Researcher: The target is a group-specific protein from Bacillales.

Target sequence: MCHEKISELIKEVDAELVFWDKKELVRRTMMCWPTILNQFFYDPRFTKHKIGTKWYFPAKETRDFLIKWLSEQPKH

Starting minibinder: MSKKVKRLMQTPRVKMMASMLVNLSPGLSADETDRILEDFRKKAESKGSKELMAVAAAAREQWEIIKAKRAA

The predicted pose of the binder on its target:
């Protein structure tokens, strides 16, 4: 009955994520975690927060960093 | 647009980079996404990078398809 309206509301809430976790970063970059570690995780410009045993990345700053990082590729 | 840029747009590397650029946009408005893609294109042009120009063009193509589907 209200399945379409509920789906639309869930979609809007998901679109407002403030922080990305590890799975979201993998999804956004289309890179596996070892590749992320090798390519940009230790870049001093990359903002990351560890809470307990898990990493969290502020969505806005991470997006801005990755766009800039892409514009610098290839570095090899 | 140059022939080299059009050829680069068909390569798996450029397609992957373009998809990443577009995939960073969920959570942004269409206007914000349009601005990000245009800013990337301008940066690619200023660097003189044919590969980055191809990424910008491929990302714009993917984004315009997504916008059209969301408007439907």
């Amino acid at each position: 009955m209200c399945h379409e309206k509920i789906s639309e509301l869930i979609k809007e809430v998901d679109a407002e994520l403030v922080f990305w976790d590890k799975k979201e970063l993998v999804r956004r970059t289309m890179m596996c975690w070892p590749t992320i570690l090798n390519q940009f995780f230790y870049d001093p410009r990359f903002t990351k927060h560890k809470i307990g045993t898990k990493w969290y990345f502020p969505a806005k700053e991470t997006r801005d960093f990755l766009i800039k990082w892409l514009s610098e590729q290839p570095k090899h | 647009m140059s022939k080299k840029v059009k050829r680069l747009m068909q390569t798996p590397r450029v397609k992957m980079m373009a998809s990443m650029l577009v995939n960073l946009s969920p959570g942004l408005s269409a206007d914000e996404t349009d601005r990000i893609l245009e800013d990337f294109r301008k940066k690619a042009e200023s660097k003189g990078s044919k590969e980055l120009m191809a990424v910008a063009a491929a990302a714009r193509e993917q984004w315009e398809i997504i916008k059209a589907k969301r408007a439907a």

Modeller: All structures and binding effects here are computed predictions, not experimental findings.

Researcher: Binder F40, in helix 3, rests against target L70 and S71. Would F40->G hurt how the binder sticks?

Modeller: Yes, it's predicted to hurt badly, and no reliable pose emerges. Glycine probably leaves a hole where the ring covers the target helix, and may loosen the binder's own helix. The starting design remains our template.

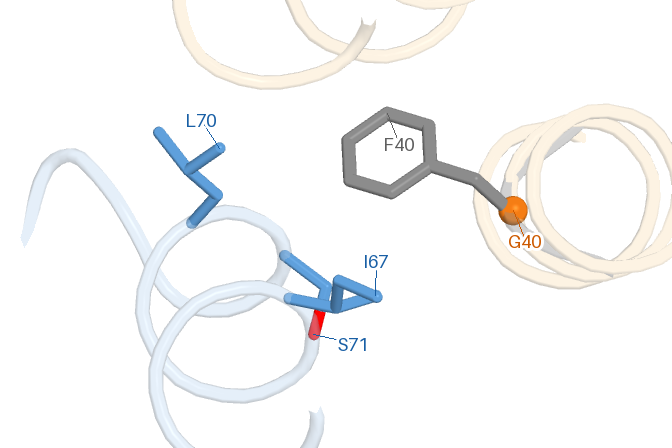
F40->G beside target I67, L70 and S71, with the old side chain gray, the new residue orange and the target's residues blue. In every panel, a dashed line is a polar contact in that particular model; the description keeps to bonds found in a majority of the models.

Researcher: Binder L24, in helix 2, touches target W20 and L66, and its backbone hydrogen-bonds to R28 and R63. Binder E51, in helix 4, grazes target Q73 and P74. Is L24->W with E51->I expected to enhance or reduce affinity?

Modeller: Expected to reduce it sharply, leaving the placement uncertain. Tryptophan may be too bulky for the leucine's site, though this step doesn't separate the mutations.

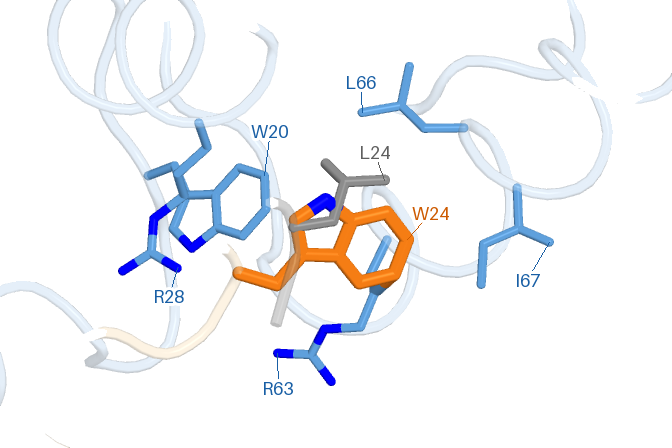
L24->W among target W20, R28, R63, L66 and I67.

Researcher: Judge I36->F, at a binder helix 3 residue that contacts target I67. Does binding drop?

Modeller: Yes, predicted binding drops. The ring still meets I67, and binder P26 gains contact with target R63. But binder M20 loses target L70, binder L24 loses target W20, and binder N23 loses its hydrogen bond to the target R28 backbone. The larger side chain probably shifts helix 2's fit.

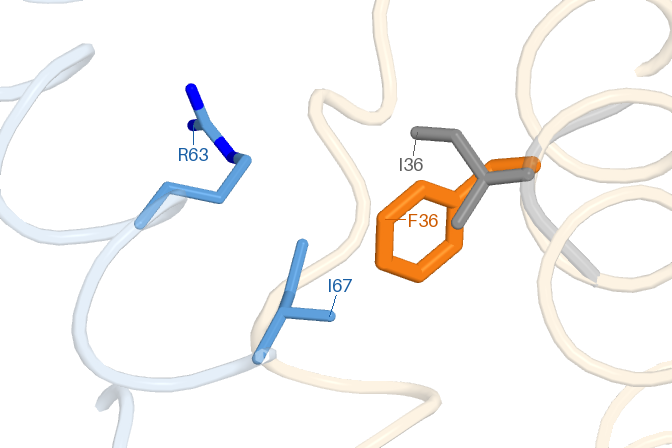
I36->F beside target R63 and I67.

Researcher: In binder helix 2, M17 touches target L70, while M20 touches target T29 and L70. If I order M17->I with M20->Q, should it bind better or worse than the template?

Modeller: Much worse, by prediction, with no dependable pose. Glutamine puts a polar amide on a largely nonpolar patch, and isoleucine is less adaptable than methionine. Either could be responsible.

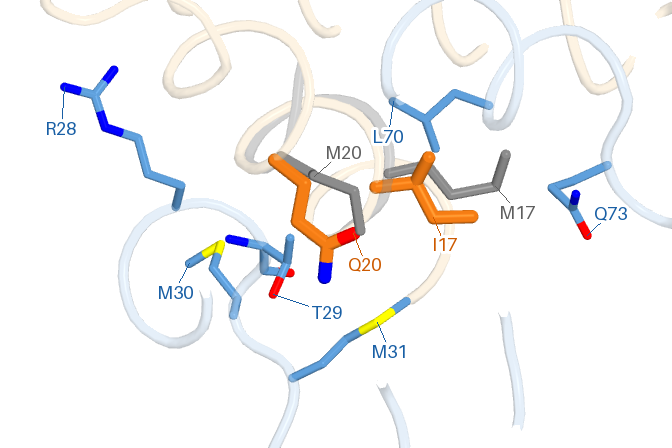
M17->I and M20->Q near target T29, M30, M31 and L70.

Researcher: Also in binder helix 2, R13 brushes target Q73 and P74, and S25 brushes target R28. Would R13->M with S25->D hurt binding?

Modeller: Yes, it's predicted to hurt greatly, and the binder can't be placed confidently. Such faint original contacts don't explain a loss this large.

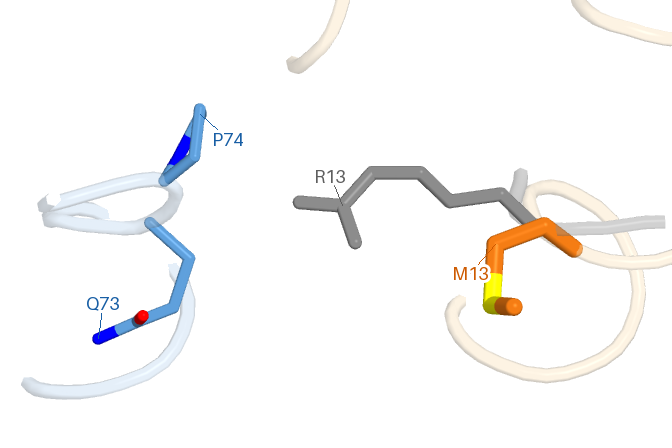
R13->M near target Q73 and P74.

Researcher: Binder L24 sits against target W20 and L66, and the binder's loop residue L28 against target R63. Should L24->E with L28->F raise or lower affinity?

Modeller: It's expected to fall steeply, with no clear pose. Burying a carboxylate against nonpolar side chains is a plausible cost, although the larger loop residue may contribute.

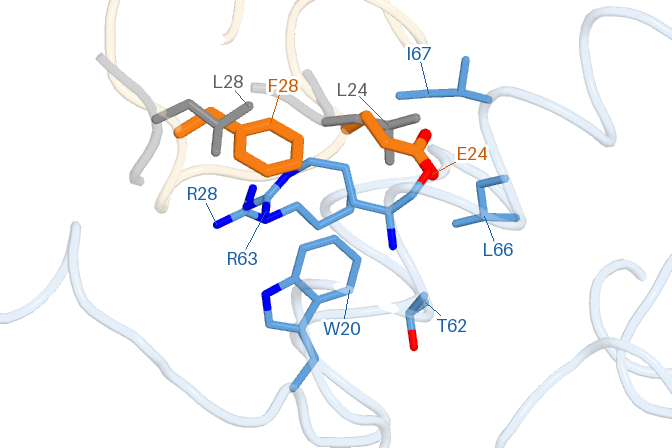
L24->E and L28->F with target W20, R28, R63 and L66.

Researcher: Judge L21->K with L28->D. Binder L21, in helix 2, covers target I67 and L70, and binder L28 leans on target R63. Does binding drop?

Modeller: Yes, modelled binding drops a long way, and the complex is uncertain. Both mutations replace leucine with a charged group, which is probably costly to pull out of water.

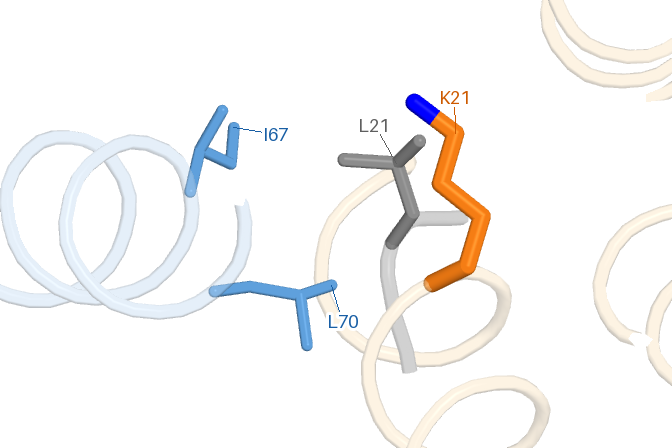
L21->K beside target I67 and L70.

Researcher: Binder M20 meets target T29 and L70, and binder L28 meets target R63. Would ordering M20->W with L28->Q get me a better or worse binder?

Modeller: A far worse one is predicted, without a trustworthy pose. The indole may crowd its site, or glutamine may weaken the loop's packing.

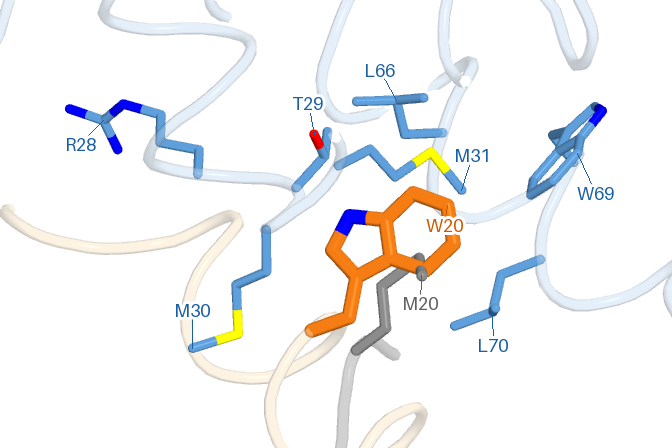
M20->W among target T29, M31, L66, W69 and L70.

Researcher: Would L24->V alone hurt, given the binder leucine's contacts with target W20 and L66?

Modeller: Yes, it's predicted to hurt. Valine touches target R63, L66 and I67 and keeps the backbone bond to R63, but loses W20 and the bond to R28. Binder N23 loses its bonds to the target R27 and R28 backbone, and binder P26 its bond to target R63. Leucine's reach seems to keep this network aligned.

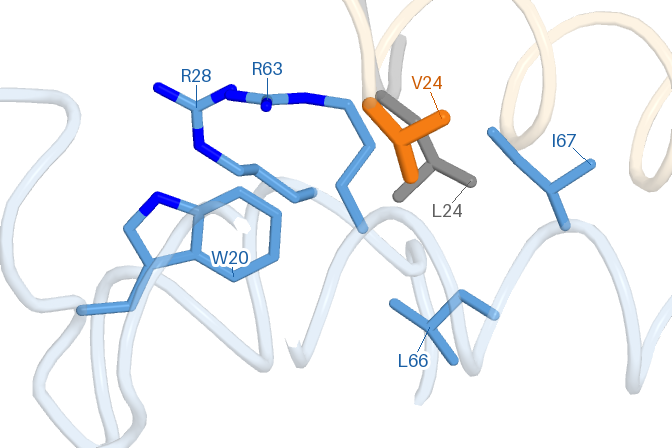
L24->V among target W20, R28, R63, L66 and I67.

Researcher: Binder N23, in helix 2, lies against target R28 and hydrogen-bonds to the R27 and R28 backbone. Binder G27, in the loop, skims target A15. Is N23->Y with G27->A expected to enhance or reduce affinity?

Modeller: Expected to reduce it greatly, with no reliable placement. Tyrosine probably can't reproduce the small amide's bonds, and alanine may restrict the loop's turn.

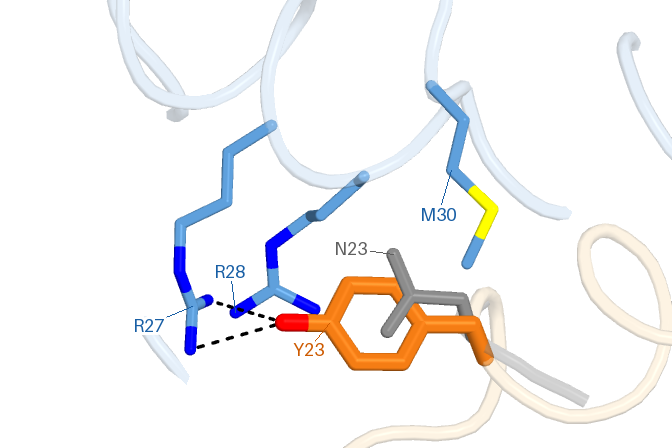
N23->Y beside target R27, R28 and M30.

Researcher: Judge S19->T with S25->L, both in binder helix 2. S19 contacts target M30, and S25 only grazes target R28. Does binding drop?

Modeller: No, predicted binding climbs substantially, and both mutations enter the template. T19 keeps target M30, while L25 lightly brushes target R28, R63 and I67. Binder P26 stops packing against target R28, and binder I36 leaves target I67. Added nonpolar surface or leucine's preference for helices may help, but the contacts don't explain so large a gain, and neither mutation can be credited alone.

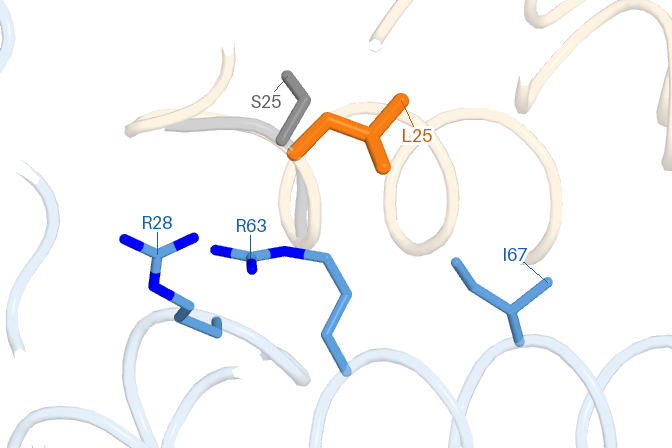
S25->L near target R28, R63 and I67.

Researcher: Binder L28 still rests on target R63. Should L28->D alone bind better or worse than this new template?

Modeller: Worse; predicted binding drops. The aspartate lies against target E16, where like charges probably repel. Binder P26 gains contact with target R63, but binder N23 loses its bond to target R27, and binder L24 and P26 lose their backbone bonds to target R28.

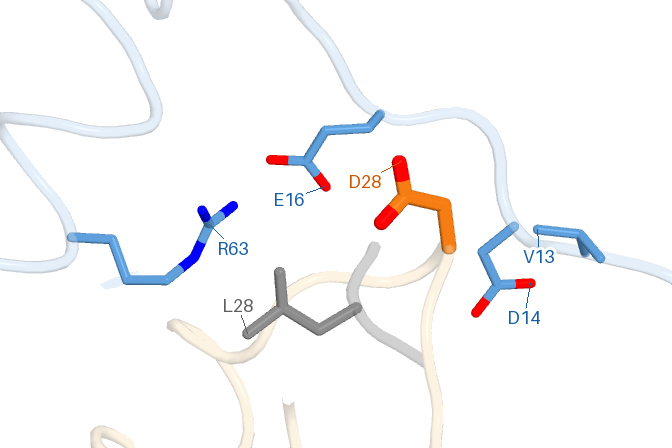
L28->D with target V13, D14, E16 and R63.

Researcher: Binder L21 covers target I67 and L70, and binder N23 bonds to the target R27 and R28 backbone. Would L21->K with N23->S hurt?

Modeller: Yes, it's predicted to hurt severely, leaving no credible pose. Lysine again brings charge to a nonpolar patch, and serine may be too short for asparagine's bonds. Their effects aren't separated.

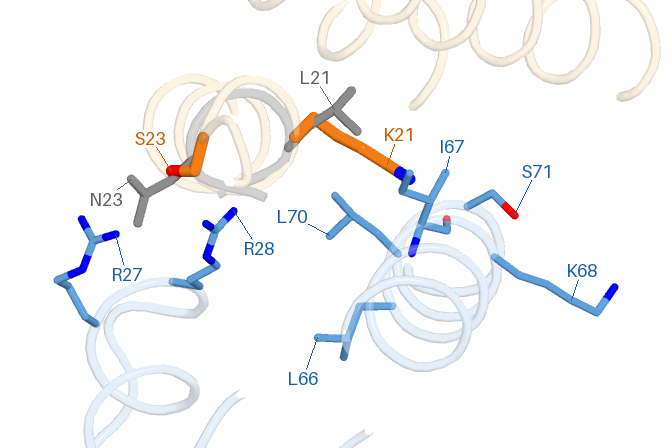
L21->K and N23->S with target R27, R28, I67 and L70.

Researcher: Binder E51 just reaches target Q73 and P74. Is E51->V expected to enhance or reduce affinity?

Modeller: Expected to do neither, so the template keeps E51. Valine only grazes target P74, suggesting that this edge position contributes little.

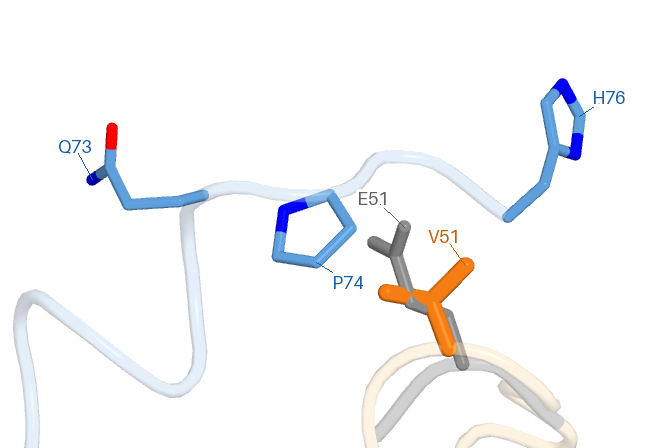
E51->V near target Q73, P74 and H76.

Researcher: Judge M20->F with L21->F. In the template, binder M20 contacts target T29, M31, L66 and W69, and binder L21 contacts target I67 and L70. Does binding drop?

Modeller: No, it's predicted to hold steady, and the template stays. F20 trades target M31 for L70, while F21 keeps both partners. Binder F40 gains target I67, and binder K47 loses its bond to the target S71 backbone. The patch seems to accept these rings together, without net benefit.

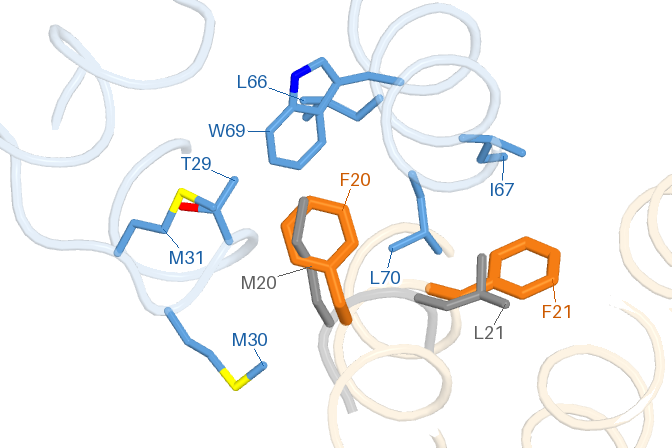
M20->F and L21->F among target T29, M31, L66, I67, W69 and L70.

Researcher: What about ordering E51->L, at that binder position skimming target Q73 and P74? Is binding better or worse?

Modeller: Neither; it's predicted to be about the same, so E51 stays. Leucine does settle against target P74, but that peripheral contact apparently adds little.

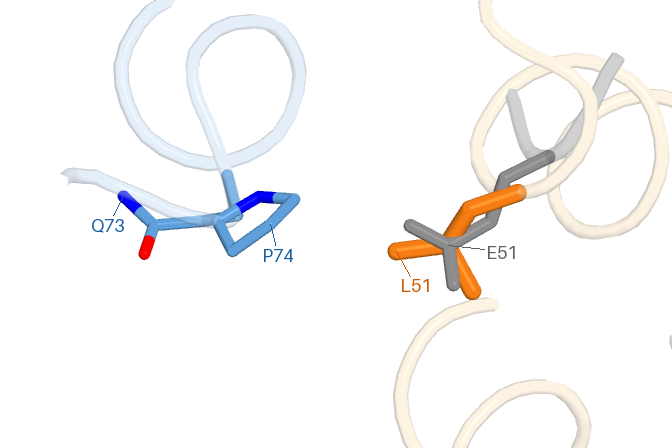
E51->L beside target Q73 and P74.

Researcher: Binder P26, in the loop, makes backbone hydrogen bonds to target R28 and R63. Would P26->E hurt binding?

Modeller: No, it's actually predicted to help, and it joins the template. Glutamate forms a salt bridge with target R27 and keeps the backbone bond to R28, though not to R63. Binder N23 also loses its bond to the target R27 backbone. The new charge pair probably outweighs those losses and the nearby negative charge of target E24.

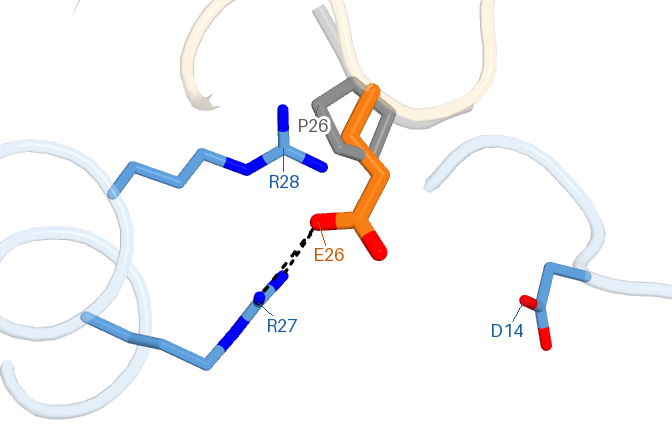
P26->E with target D14, R27 and R28.

Researcher: Which design is best overall?

Modeller: The one carrying S19->T, S25->L and P26->E. It has a confidently modelled interface and is predicted to bind far better than the start.

Final sequence: MSKKVKRLMQTPRVKMMATMLVNLLEGLSADETDRILEDFRKKAESKGSKELMAVAAAAREQWEIIKAKRAA

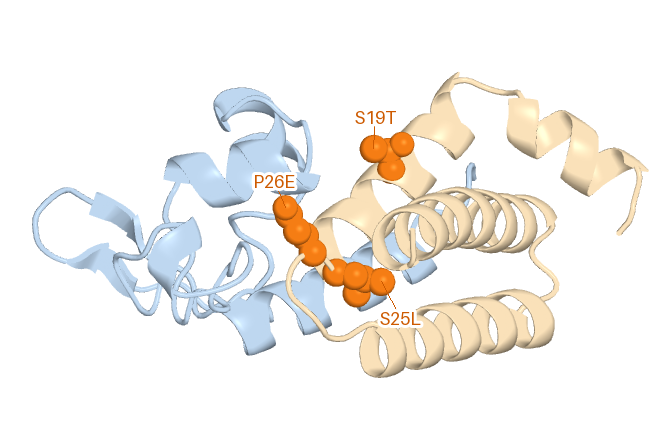
The whole final complex, with the target pale blue, the binder pale orange and the side chains changed from the start as orange spheres.

Researcher: What does this target want from a binder?

Modeller: The predictions favor a nonpolar face, built from binder M17, M20, L21, L24 and F40, over target W20, L66, I67, W69 and L70. On the binder, leucine fares best of the residues tried at 24, while paired phenylalanines are tolerated at 20 and 21.

Around that core, they favor binder N23 and backbone hydrogen bonds along target R28, an acidic binder residue 26 facing target R27, and binder L28 against target R63. Binder T19 and L25 are favored as a pair, and position 51 seems permissive.

On the binder, they argue against glycine at 40, phenylalanine at 36, valine at 24 and aspartate at 28. Charge at 21 or 24, tryptophan at 20 or 24, and replacing N23 also look risky, though that evidence comes only from combined mutations.